# Editing a minibinder against a Pseudonocardiaceae DUF3558 protein

The starting design was a 72-residue helical minibinder against a DUF3558 domain-containing protein from Pseudonocardiaceae.

Target: MDGRLRRTAPLAALVAGVFLLSACGGGDAASEETSKRLPEGNDACELLEQGAAATALGVSDVEVTPSGFQCDFRAVDGFAGANVIRGQAMDAMATGEEVDLEGTPGTRLEGAGESSCGVGVTLDPDDEAQQFAVIANSDTSDDAKDPCTLSDDVAQAVLNGLPE

Starting design: DLEKFLKNFKSRLYQLNIRAQLILRKAKKADSEESKEEVAEDIKNFLENVVTVIKQQKKKLKKVIEEEKKSQ

All structures and binding changes here were computed, with nothing measured at the bench.

Binder helix 1 lay across the target's strands and loops, with N8 against target F79, R12, Q15 and R19 around the charged target pair D72 and R74, and L22 among target F69, I85, Q88 and M90. Helix 2 ran alongside, touching target E63, T65, S67 and D77. Each trial edited the incumbent, the best design so far, and was compared with it.

## Trial 1: N8->Y + E34->V

The N8->Y + E34->V substitutions reduced predicted affinity. Tyrosine still lay against target F79 but lost asparagine's hydrogen bond to that residue's backbone. Binder position 34 made no lasting contact either way, so the missing bond was the likelier cause.

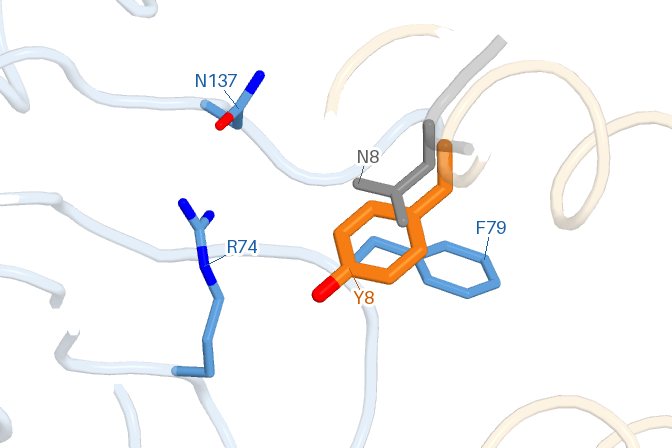
N8->Y near target R74, F79 and N137, with the old side chain gray, the new one orange and target residues blue. Here and below, any dashes link polar atoms that lie close in one sampled model; the text follows the consensus of the predictions, so the two can differ.

## Trial 2: Q15->E + K63->Y

Introduced into the incumbent, Q15->E + K63->Y produced a loss in predicted binding. Glutamate formed a salt bridge with target R74 but brought negative charge close to target D72. On helix 2, tyrosine gave up the salt bridge to target D77. Either change could have been costly.

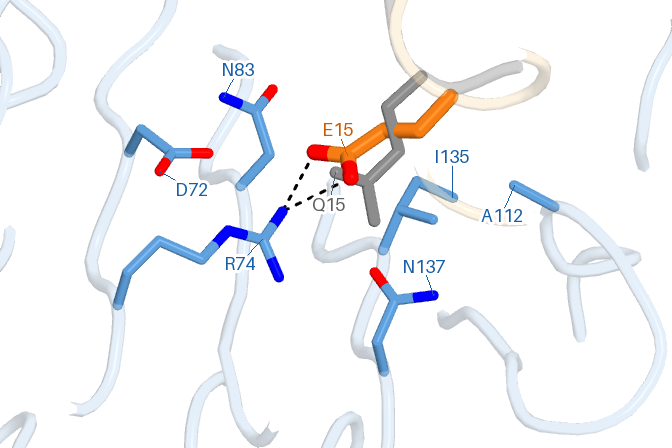
Q15->E beside target D72, R74 and N137.

## Trial 3: N8->D + K26->T

Predicted affinity class for N8->D + K26->T: severely compromised. The binder could not be placed reliably, leaving no new contacts to read. Binder K26 had only grazed the target, so suspicion fell on aspartate, which trades asparagine's hydrogen-bond donor for a charge.

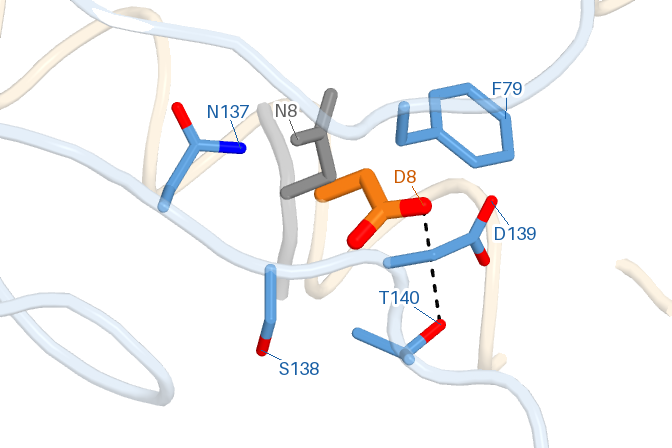
N8->D near target F79, N137 and D139.

## Trial 4: N8->L + Y14->F

The N8->L + Y14->F substitutions sharply reduced predicted affinity, and the complex had no trustworthy arrangement. Leucine cannot make the side-chain hydrogen bond to target F79, although removing the hydroxyl from binder Y14, beside target A112, may also have mattered.

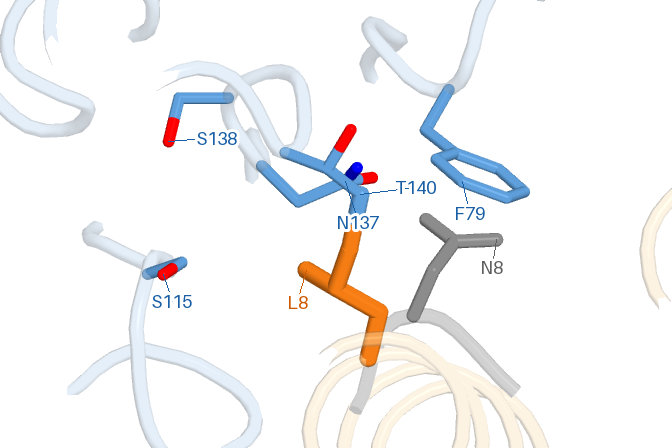
N8->L near target F79, N137 and T140.

## Trial 5: R12->H + Y14->L

In the incumbent, R12->H + Y14->L weakened modelled binding. Histidine hydrogen-bonded to target R74 but lost the salt bridge to target D72, while leucine kept touching target A112. Binder S11 and Q15 also lost hydrogen bonds. Relieving the like-charge pairing with R74 apparently did not cover these losses.

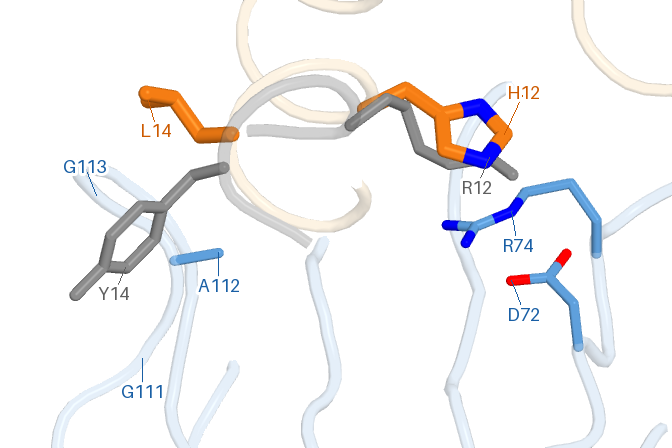
R12->H and Y14->L with target D72, R74 and A112.

## Trial 6: K4->M + Y14->W

Predicted affinity class for K4->M + Y14->W: compromised. Both side chains touched more of the target, methionine adding F79 and S141 and tryptophan adding M93 and G111. The extra packing may not have repaid the loss of lysine's charge and its hydrogen bond to the target T140 backbone.

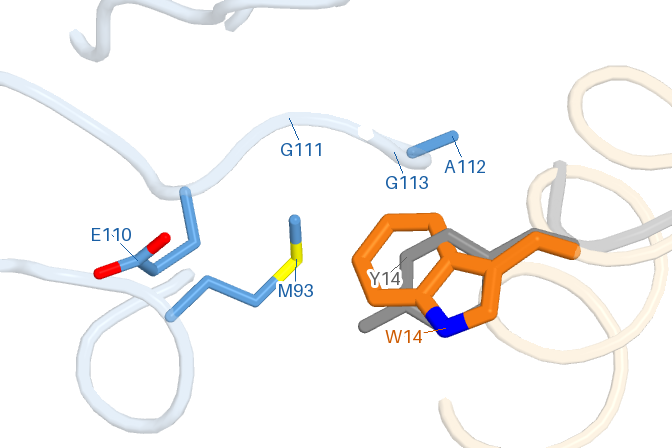
Y14->W against target M93, G111 and A112.

## Trial 7: I18->V + R19->F

The I18->V + R19->F substitutions greatly enhanced predicted affinity, and both were carried forward. Valine kept the contact with target M93. Phenylalanine gave up arginine's salt bridge to target D72 and hydrogen bond to Q70, settling against Q70, N83 and I85. Covering this partly nonpolar strand surface while removing a positive charge near target R74 plausibly helped, though neither edit was tried alone.

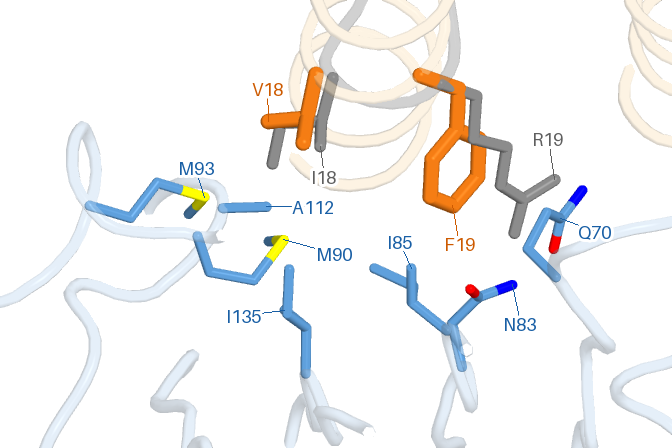
R19->F and I18->V with target Q70, N83, I85 and M93.

## Trial 8: L22->V + Q56->W

Added to the new incumbent, L22->V + Q56->W produced a loss in predicted binding. The shorter valine no longer reached target M90, and binder R25 let go of target A89, suggesting a looser hold on that loop. Tryptophan exchanged a hydrogen bond to target T65 for packing on R74.

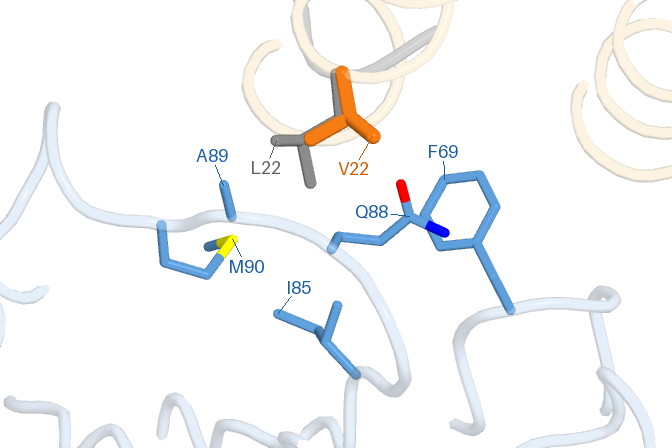
L22->V among target F69, Q88, A89 and M90.

## Trial 9: N45->D + F46->L

Predicted affinity class for N45->D + F46->L: compromised. Aspartate preserved the packing and backbone hydrogen bond at target S67, and binder position 46 still only brushed that residue. Helix 1 shed contacts with target G113 and N83, but nothing at the edited sites explained the result.

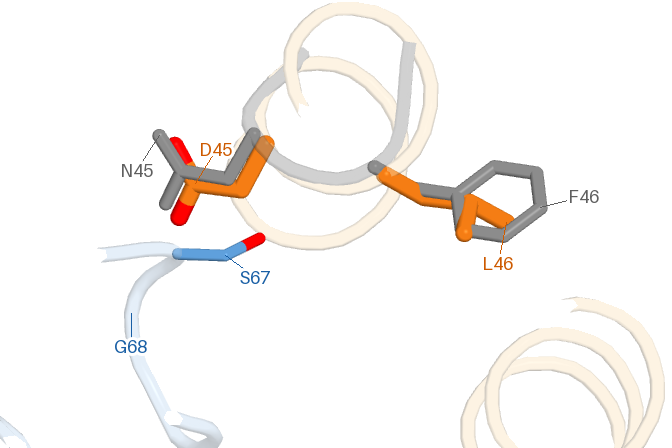
N45->D and F46->L beside target S67 and G68.

## Trial 10: K4->R + K7->N

The K4->R + K7->N substitutions enhanced predicted affinity, and both joined the incumbent. Arginine kept the contact with target T140, added F79 and formed a salt bridge with D139, probably helped by its long reach and broad charged tip. Position 7 remained peripheral. Binder Y14 also gained target M93 and a hydrogen bond to the E110 backbone, so the benefit may have been spread along the helix.

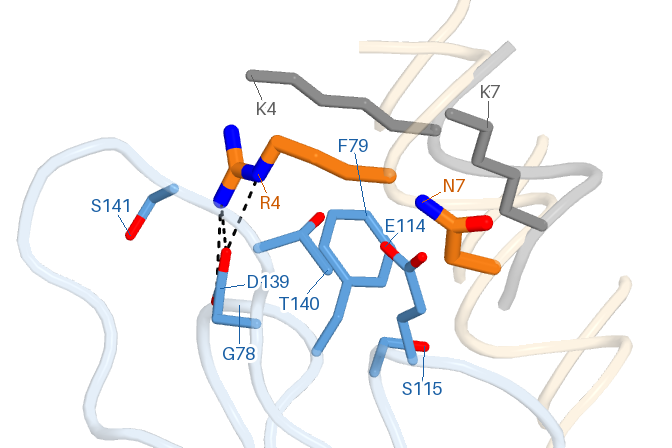
K4->R and K7->N near target F79, E114, D139 and T140.

## Trial 11: F5->I + L22->I

Placed in this incumbent, F5->I + L22->I lowered modelled binding. I5 still touched target F79, but I22 missed target M90, as valine had, and binder R25 again lost its packing on target A89. Side chains branched near the backbone seemed to fit position 22 less well than leucine.

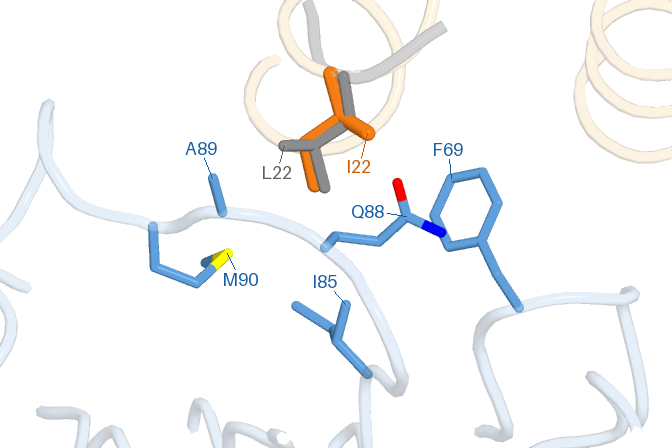
L22->I among target F69, Q88, A89 and M90.

## Trial 12: R4->P + R12->L

Predicted affinity class for R4->P + R12->L: compromised. Proline kept only target F79, and leucine only target R74. The salt bridges to target D139 and D72 both vanished, a likely cost, and proline may also have disturbed the start of the helix.

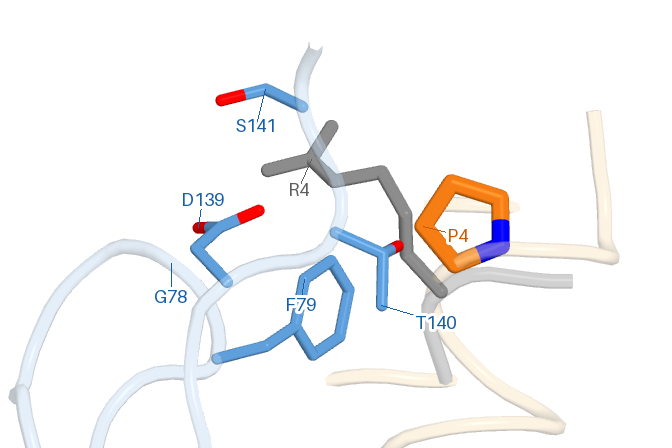
R4->P near target F79, D139 and T140.

## Trial 13: N8->A + D42->E

The N8->A + D42->E substitutions strongly reduced predicted affinity. Alanine touched target F79 without bonding to its backbone, and both E42 and binder I23 slipped away from target F69. Aromatic, acidic, aliphatic and small replacements for N8 had now all accompanied losses, pointing to a need for its amide.

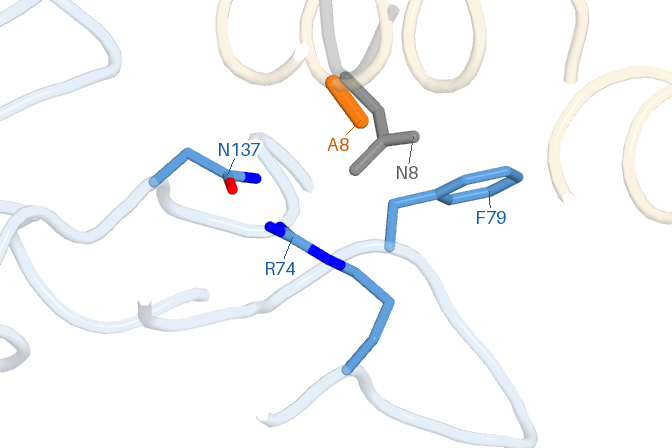
N8->A with target R74, F79 and N137.

## Trial 14: S11->H + R12->Y

Introduced into the incumbent, S11->H + R12->Y produced a large loss in predicted binding. Histidine gained hydrogen bonds to target S116 and N137, but tyrosine held neither target D72 nor R74. The new bonds apparently could not replace arginine's contacts, and the bulkier H11 may have brought its own cost.

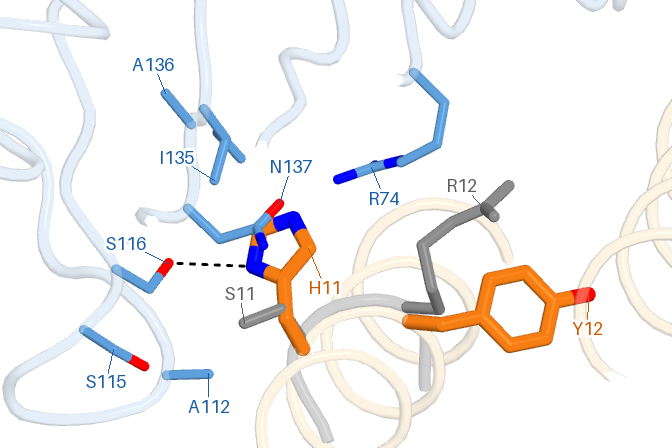
S11->H and R12->Y near target R74, S116 and N137.

## Trial 15: R25->E + N49->L

Predicted affinity class for R25->E + N49->L: severely compromised. Reversing the charge at position 25 removed the salt bridge to target D91 and the hold on A89, as expected for an acid facing an acid. Leucine stayed against target S67, though it may have suited that polar surface less than asparagine did.

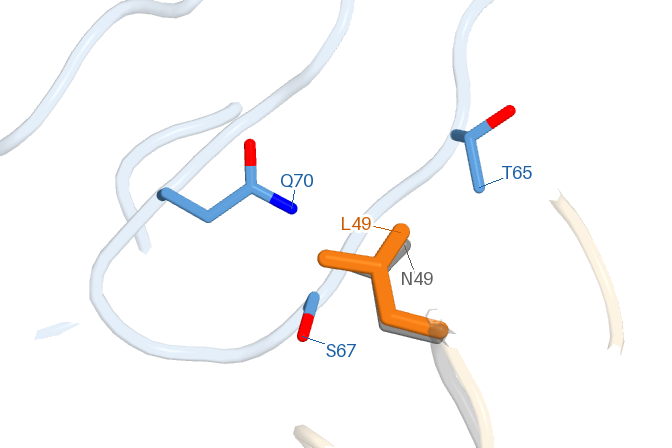
N49->L beside target T65, S67 and Q70.

## Trial 16: K10->L + R12->M

The K10->L + R12->M substitutions greatly reduced predicted affinity. Binder K10 had only skimmed target A112 and G113, and leucine lost even that. Methionine preserved the packing on target R74 but could not pair with D72, again suggesting that position 12 needed its charge.

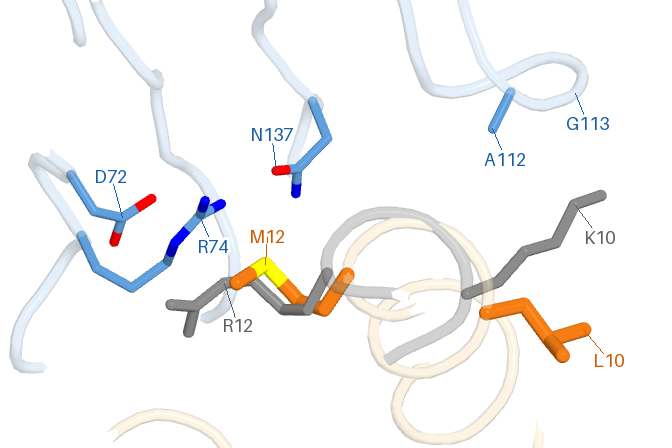
R12->M and K10->L near target D72, R74 and A112.

## Trial 17: D1->Y + Q15->T

In the incumbent, D1->Y + Q15->T produced essentially no net change in predicted binding, and neither edit was kept. Position 1 stayed marginal. Threonine lost the hydrogen bond to target R74 but lay against N83 and I135, while binder N8 picked up bonds to target R74 and N137, perhaps compensating.

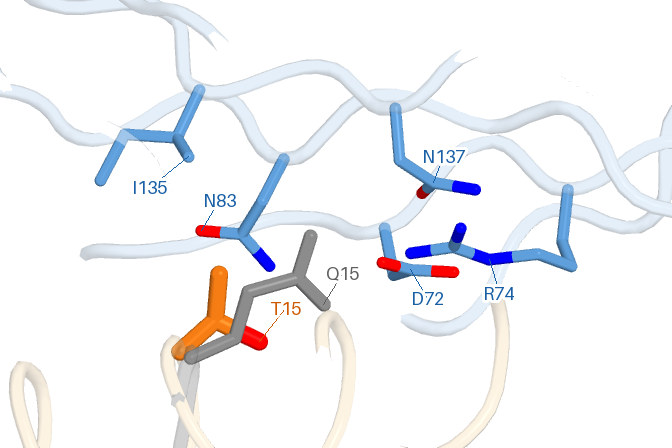
Q15->T with target R74, N83 and I135.

## The resulting design

The best design carried K4->R + K7->N + I18->V + R19->F. It was predicted to bind far better than the start, with a confidently modelled interface.

Final design: DLERFLNNFKSRLYQLNVFAQLILRKAKKADSEESKEEVAEDIKNFLENVVTVIKQQKKKLKKVIEEEKKSQ

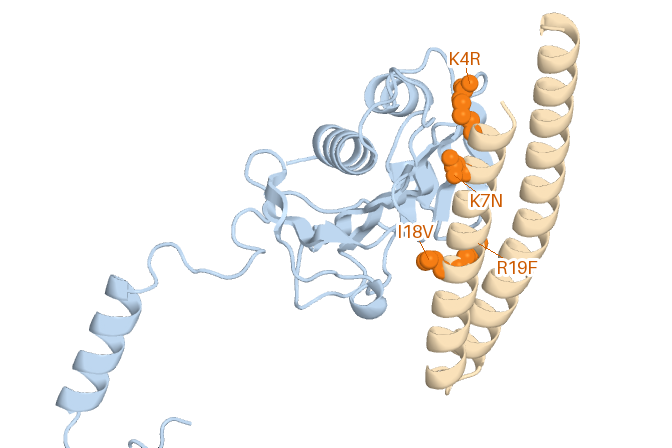
The whole final complex, with the target pale blue, the binder pale orange and side chains that differ from the start as orange spheres.

## What this target wants

The predictions favored polar anchors along binder helix 1: arginine at 4 for target D139, asparagine at 8 for the target F79 backbone, arginine at 12 for target D72, and arginine at 25 for target A89 and D91. Between them, they favored Y14 and V18 against target M93 and I135, phenylalanine at 19 over the surface around target Q70, and leucine at 22 reaching target M90. Position 15 accepted neutral glutamine or threonine. Helix 2 supplied mostly polar support, including binder K63 opposite target D77.

The computed results argued against replacing N8 or R12, putting acids at 15 or 25, using valine or isoleucine at 22, and trading polar anchors for extra packing. Because edits came in pairs, each single-position preference remained an inference, best supported where different replacements gave the same pattern.